# A nanobody against an acidic face of ribosomal protein uL24

The surface this nanobody covered on large ribosomal subunit protein uL24 from Haloquadratum walsbyi was mostly β-strand, with glutamates and aspartates surrounding a small patch of valine and proline. All structures and outcomes here were computed rather than measured, with each edit's effect inferred from a predicted complex.

Target: MSKQPRKQRTRTETAPLHERQRAVRATLSDELREEYGQRNVRVNAGDTVEVLRGDDAGHEAEVVTVDLTETVIHVEDVTIEKADGEEVPRPLDSSNLRVTELNLEDSKREARLEEGDEQ

Starting binder: EVQLLESGGGLVQPGGSLRLSCAASGFIFLLHSMSWVRQAPGKGPEWVSGISATGSRIYYADSVKGRFTISRDNSKNTLYLQMNSLRAEDTAVYYCAKLRRGSSDFGDYDYRGQGTLVTVSS

Modelled complex:
């Protein structure tokens, strides 16, 4: 099952990496907050997120890319069709997302989350 | 302007193998889940396998589990289906399909190609 299934211009691509990484954090679902003892997490490709606002609100799907230069996130099936019929990714701000499943393929991320050290 | 072009079909003996490819264009391939669907002569379409946009989630129909492997190469906009241990009942036209936006059902697609014929015959 599952699949399945919305800023302003953020700071510039010249911002230090740690500031850009902070700009791409999203809240965790209530279940994940209880499981890991954290309110939010830096979003990774492969995480499952729910879009909270905008035309795509309620859509739940996989994070495909996290663009640290533009501090935007692209999510599966979330695109804009331009007037000429061209499809482009809809940029999403992490503040409009909630992480509902974590991608734990990276064992170091998993270890940090289980110890409460995710940064 | 979504275009899906399947290739790699042919005639094989039972127990043989084939690899199908699907070249995609006209949409942002890496942002969309994809499926393989097949249709035997005179029968309705049957979903075969699906793969999420990143490839992290992969699903198979029970009839093909352990024999078929779906994969994708997002840098080449290509979907693949490796078919091993082929049986007569696998004979069908195989279609590459782009899932309908927002659907959690990998059998719910809005575009498919013209298909490639796989015939498994002794």
């Amino acid at each position: 099952m599952s699949k399945q299934p919305r800023k302003q211009r953020t700071r510039t691509e010249t911002a230090p990496l740690h500031e850009r990484q902070r700009a791409v954090r999203a809240t965790l679902s209530d279940e994940l907050r209880e499981e890991y003892g954290q309110r939010n997490v830096r979003v990774n490709a492969g995480d499952t997120v729910e879009v909270l606002r905008g035309d795509d609100a309620g859509h739940e799907a996989e994070v495909v890319t996290v663009d640290l230069t533009e501090t935007v996130i692209h999510v599966e099936d979330v695109t804009i069709e331009k007037a000429d019929g061209e499809e482009v990714p809809r940029p999403l701000d992490s503040s409009n997302l909630r992480v509902t499943e974590l991608n734990l393929e990276d064992s170091k991320r998993e270890a940090r989350l289980e110890e409460g050290d995710e940064q | 302007e979504v275009q899906l072009l399947e290739s790699g079909g042919g005639l094989v003996q039972p127990g043989g193998s084939l690899r199908l490819s699907c070249a995609a264009s006209g949409f942002i391939f890496l942002l969309h889940s994809m499926s393989w669907v097949r249709q035997a002569p005179g029968k309705g379409p049957e979903w075969v396998s699906g793969i999420s946009a990143t490839g992290s989630r992969i699903y198979y129909a029970d009839s093909v589990k352990g024999r078929f492997t779906i994969s994708r190469d997002n840098s080449k906009n290509t979907l693949y289906l490796q078919m091993n241990s082929l049986r007569a009942e696998d004979t069908a036209v195989y279609y590459c399909a782009k899932l309908r936006r927002g659907s959690s059902d990998f059998g719910d697609y809005d575009y498919r190609g013209q298909g490639t014929l796989v015939t498994v015959s002794s």

Numbering is sequential along each chain, not an antibody scheme, and every edit is in the binder.

Initially, the binder's CDR1 laid Ile28 and Leu31 across target Val64, Val88 and Pro89. In CDR2, Ser52, Thr54, Ser56 and Arg57 converged on target Glu62, while Arg101 in CDR3 reached target Asp56 and Asp77. Each design was made from the best one so far, called the baseline.

## CDR1 and CDR2 across the target's strands

Against the starting baseline, Arg57→Tyr/Ser104→Tyr was predicted to make a poorer binder. Tyr57 kept a hydrogen bond to target Thr48 and made one to Glu101, but arginine's salt bridges to target Glu62 and Glu101 were gone. Tyr104 reached target Glu60, where serine had had no stable partner. The lost charge probably outweighed that gain, and neither edit was kept.

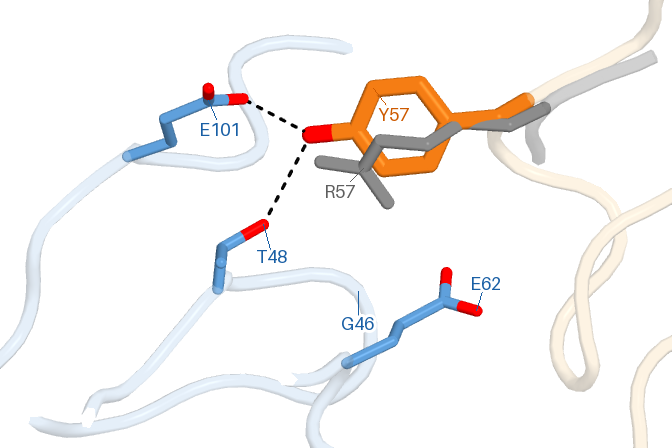
Arg57→Tyr beside target Thr48, Glu62 and Glu101, with the old side chain gray, the new one orange and target residues blue. Each close-up shows one of several predicted models, with close polar atoms joined by dashes; the text follows the consensus of the predictions, so the two can differ.

The predicted verdict on Leu31→Phe/Ser56→Phe was improved binding. Phe31 retained leucine's contacts with target Val64, Pro89 and the Asp77 backbone, and added His74, Val75 and Thr79. Phe56 traded serine's hydrogen bond to target Glu62 for packing against target Gly46, Asn103 and Glu105. Either ring could have helped by covering more surface, and both entered the baseline.

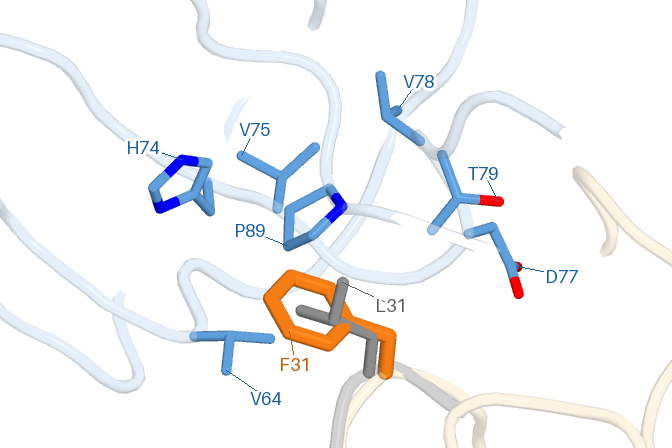
Leu31→Phe among target Val64, His74, Val75, Thr79 and Pro89.

Ala53→Lys/Arg57→Gln seemed to hurt predicted binding badly and was dropped. Ala53 had rested against target Glu76, while Arg57 had bonded to target Gly46, Thr48, Glu62 and Glu101. The edited binder could not be placed reliably, so lost salt bridges and crowding at position 53 were only possible causes.

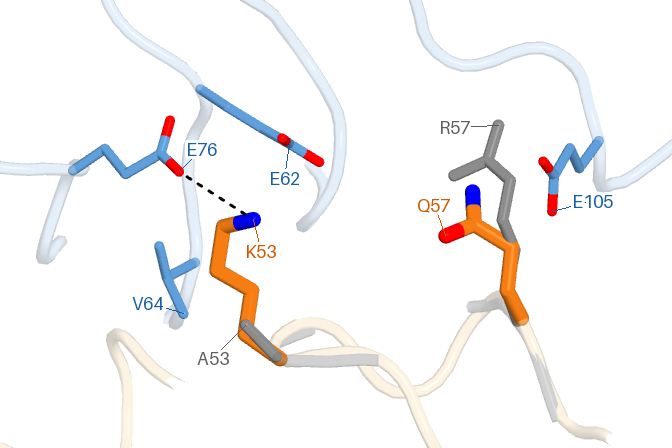
Ala53→Lys/Arg57→Gln near target Glu62, Val64, Glu76 and Glu105, with the old binder overlaid on the new pose.

Ala53→His/Arg57→Lys was predicted to leave a far poorer binder than the baseline, again without a trustworthy placement, and was discarded. Lysine preserved the charge but lacked arginine's broad, multiply hydrogen-bonding tip. Equally, histidine may not have fitted where alanine had met target Glu76.

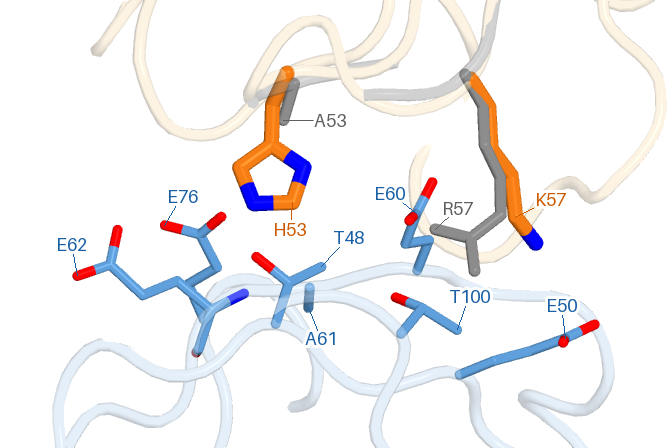
Ala53→His/Arg57→Lys near target Thr48, Glu62 and Glu76, with the old binder overlaid on the new pose.

For Ile28→Leu, the computed verdict was an improvement, and the edit was carried forward. Both residues lay against target Glu87, Val88 and Pro89, with a backbone hydrogen bond to Glu87. The contacts did not explain the gain, though moving the side chain's branch may have eased the fit.

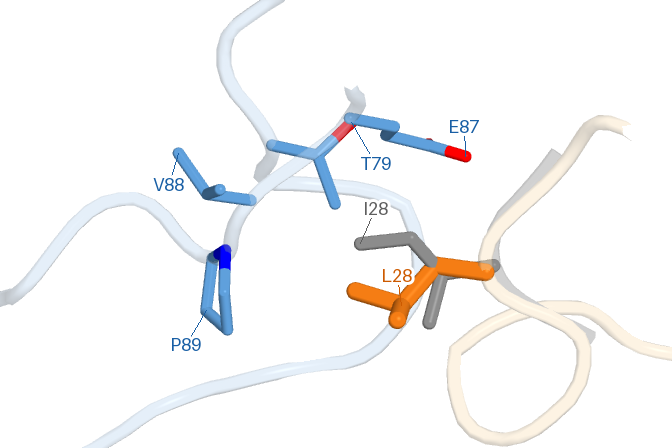
Ile28→Leu beside target Thr79, Glu87, Val88 and Pro89.

## Around target Glu62 and Val64

Thr54→Asn/Gly102→Arg seemed not to matter for predicted binding, so the baseline stood. Asn54 exchanged threonine's hydrogen bonds to target Glu62 for bonds to the backbone of target Val63 and Val64. Arg102 added a salt bridge to target Asp56 and leaned on His59, while binder Arg101 stopped packing against target Asp77. Gains and losses may have cancelled.

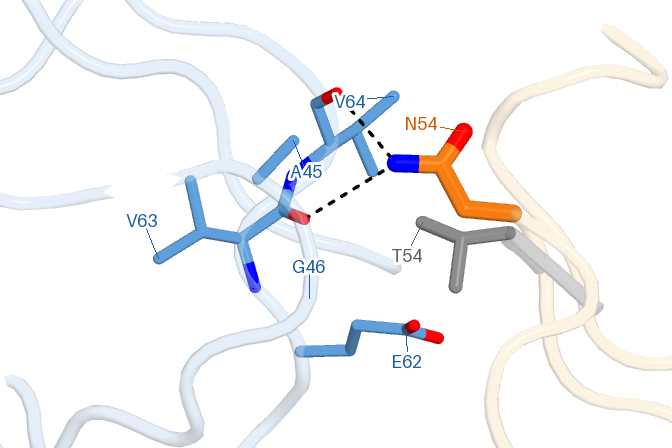
Thr54→Asn beside target Glu62, Val63 and Val64.

Compared with the baseline, Phe31→Leu/Thr54→Ser was predicted to bind less well and was set aside. Leu31 no longer reached target His74 or Val75. Ser54 kept threonine's contacts with target Glu62 despite lacking its methyl group, and binder Arg101 again lost its packing against target Asp77. Thinner packing was a plausible cause, but neither edit could be singled out.

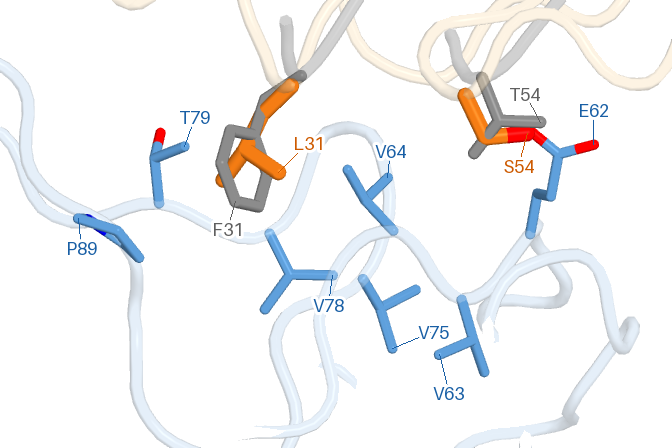
Phe31→Leu/Thr54→Ser with target Glu62, Val64, Val75, Thr79 and Pro89.

## CDR3 and CDR1 around target Asp77

The modelled verdict on Leu99→Asn/Gly102→Tyr was better binding, and both edits joined the baseline. Gly102 had offered only a backbone hydrogen bond to target Asp77. Tyrosine kept it, set its ring against target His59 and Asp77, and hydrogen-bonded to target Asp56. Position 99 had no lasting target contact either way, making Tyr102 the likelier contributor, although Asn99 could have influenced the loop's shape.

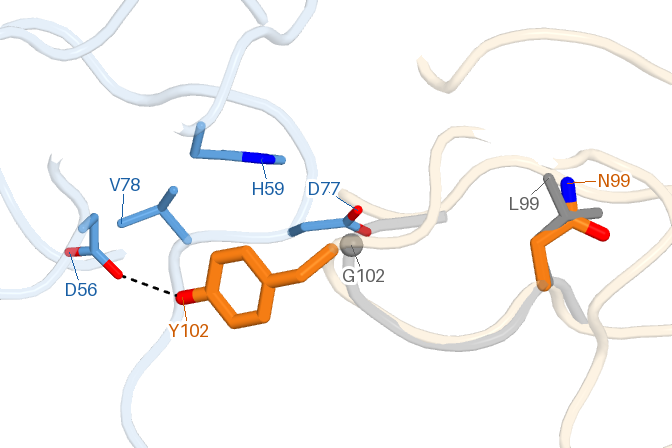
Leu99→Asn/Gly102→Tyr with target Asp56, His59, Asp77 and Val78.

Phe31→Leu alone seemed to make little difference to predicted binding, and Phe31 stayed. Contacts with target His74 and Val75 disappeared, and binder Leu30 left target Val64. Binder Ser33 lost its hydrogen bonds to target Glu76, while the Ala53 backbone gained one. The ring was evidently dispensable here, hinting that Phe56 and Ser54 had mattered in the earlier pairs, albeit on different baselines.

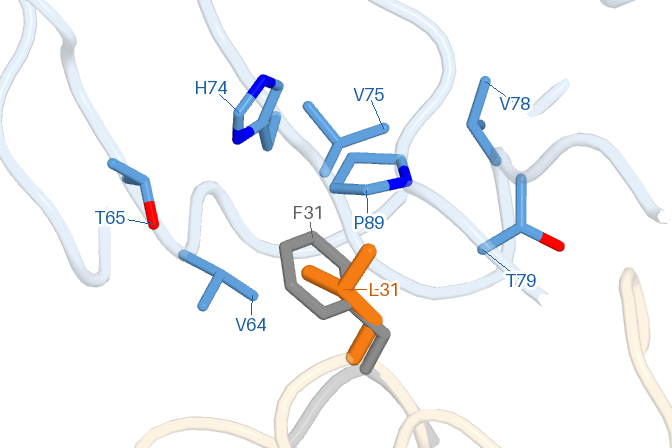
Phe31→Leu among target Val64, His74, Val75, Thr79 and Pro89.

Phe31→Leu/Tyr102→His was predicted to give a weaker binder than the baseline and was not kept. Leu31 behaved as it had alone. His102 packed against and hydrogen-bonded to target His59, but lacked tyrosine's links to target Asp56 and Asp77. Since Leu31 alone had been neutral, histidine was the probable cause.

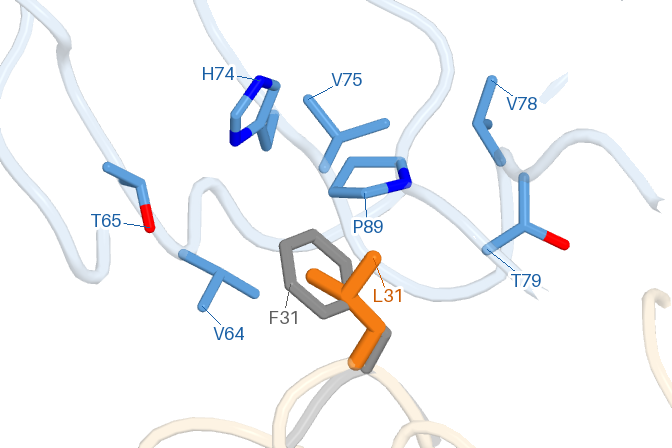
The Phe31→Leu edit of this pair, with target Val64, His74, Val75 and Pro89.

Tyr102→Gln seemed to hurt modelled binding severely, so tyrosine remained. Yet glutamine made the same kinds of contact with target Asp56, His59 and Asp77. Binder Arg101 lost its bond to the target Thr79 backbone and gained a salt bridge to target Asp56. Binder Ser33 released target Glu76, a loss tolerated before. A rigid ring may have supported the loop better, but the contacts did not account for so large a drop.

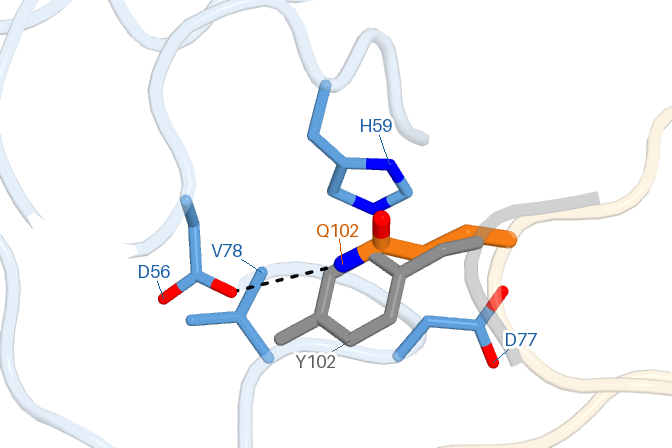
Tyr102→Gln beside target Asp56, His59, Asp77 and Val78.

Against the baseline, Phe31→Leu/Tyr102→Gly was expected to bind more poorly and was rejected. Leu31 again fell short of target His74 and Val75, and Gly102 only grazed target His59 and Asp77. Binder Arg101 picked up target Asp56 and His59, apparently without making up for tyrosine. Oddly, this design suffered less than the glutamine one, so side-chain size alone did not explain the series.

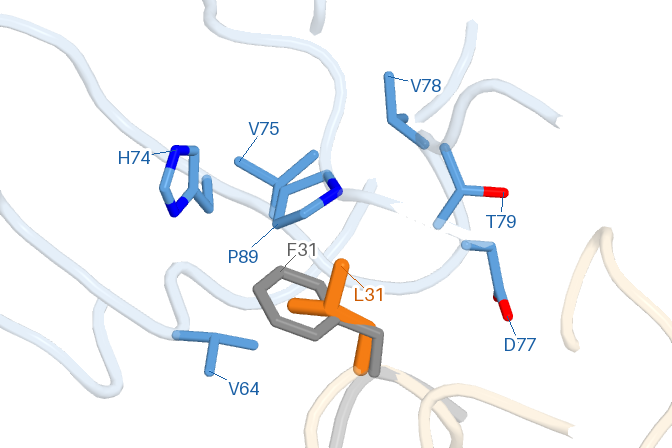
Phe31→Leu with target Val64, His74, Val75, Asp77 and Pro89.

## Target Glu76 and the edges of the site

The predicted verdict on Ser33→Lys/Thr54→Phe was steady binding, which left the baseline in place. Lys33 gave up serine's hydrogen bonds to target Glu76 and formed a salt bridge with target Asp77, which lost its bond to binder His32. Phe54 kept the backbone bond to target Glu62 and replaced the side-chain bond with packing against target Ala45 and Gly46. New CDR2 backbone bonds to target Glu62 and Glu76 may have helped balance the exchange.

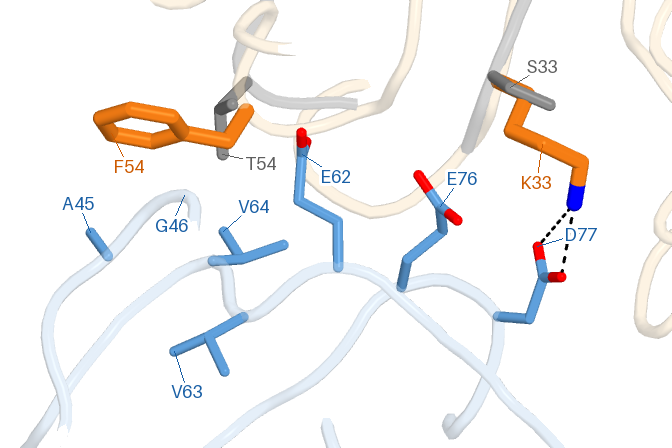
Ser33→Lys/Thr54→Phe with target Ala45, Gly46, Glu62, Glu76 and Asp77.

Leu28→Pro/Leu30→Gly appeared to harm predicted binding and was dropped. Proline, which has no backbone NH, lost the hydrogen bond to target Glu87 as well as contact with Val88 and Pro89. Gly30 scarcely reached target Val64, where leucine had packed, and binder Phe31 slipped off target Val75 and Thr79. Together, the edits probably loosened CDR1 from the nonpolar patch.

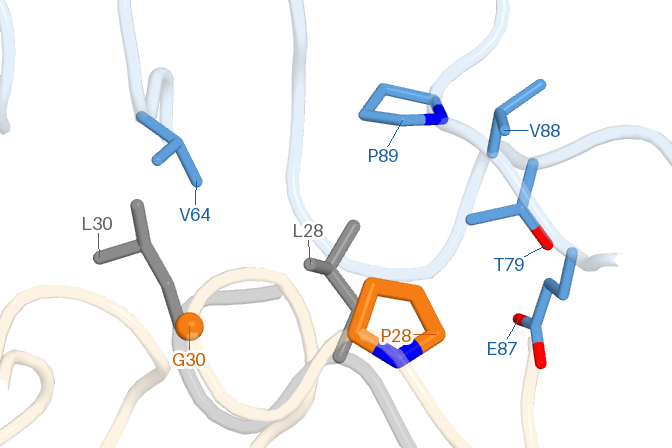
Leu28→Pro/Leu30→Gly with target Val64, Glu87, Val88 and Pro89.

Ala53→Asn/Phe56→Ile was predicted to leave a poorer binder, so the baseline held. Asn53 still touched target Glu76, and Ile56 kept target Asn103 and Glu105 while adding Gly46. Binder Arg57, however, lost its bond to that glycine's backbone. Extra bulk at 53 or the missing ring at 56 may have shifted CDR2.

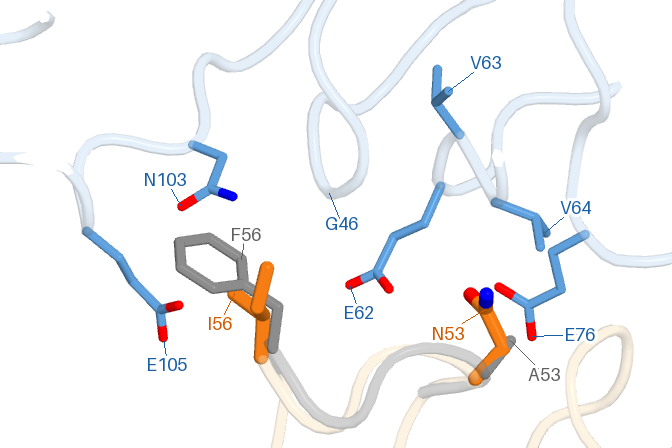
Ala53→Asn/Phe56→Ile with target Gly46, Glu76, Asn103 and Glu105.

## The whole interface

The best design carried Ile28→Leu/Leu31→Phe/Ser56→Phe/Leu99→Asn/Gly102→Tyr. It was predicted to bind far better than the start, with a confidently modelled interface.

Final binder: EVQLLESGGGLVQPGGSLRLSCAASGFLFLFHSMSWVRQAPGKGPEWVSGISATGFRIYYADSVKGRFTISRDNSKNTLYLQMNSLRAEDTAVYYCAKNRRYSSDFGDYDYRGQGTLVTVSS

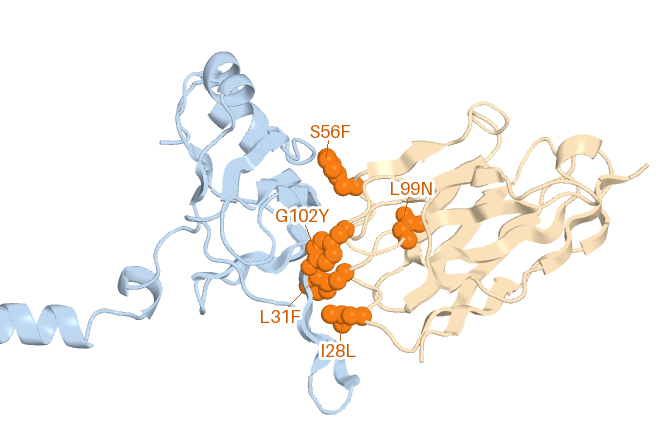
The final complex, with the target pale blue, the binder pale orange and side chains that differ from the start as orange spheres.

The predictions favored a binder that covered the nonpolar patch and supplied hydrogen bonds to the surrounding acids. In CDR1, that meant leucines at 28 and 30 and either phenylalanine or leucine at 31. In CDR2, it meant a small Ala53, an aromatic Phe56, and Arg57 bridging target Glu62 and Glu101, although these were only tested in paired edits. In CDR3, the clearest preference was for Tyr102, with its ring on target His59 and Asp77 and a hydrogen bond to target Asp56.

They disfavored designs that replaced Arg57 or Tyr102, enlarged Ala53, or put proline and glycine in place of the CDR1 leucines. Despite the acidic surface, designs that added a positive residue at binder position 33 or 102 brought no net predicted gain.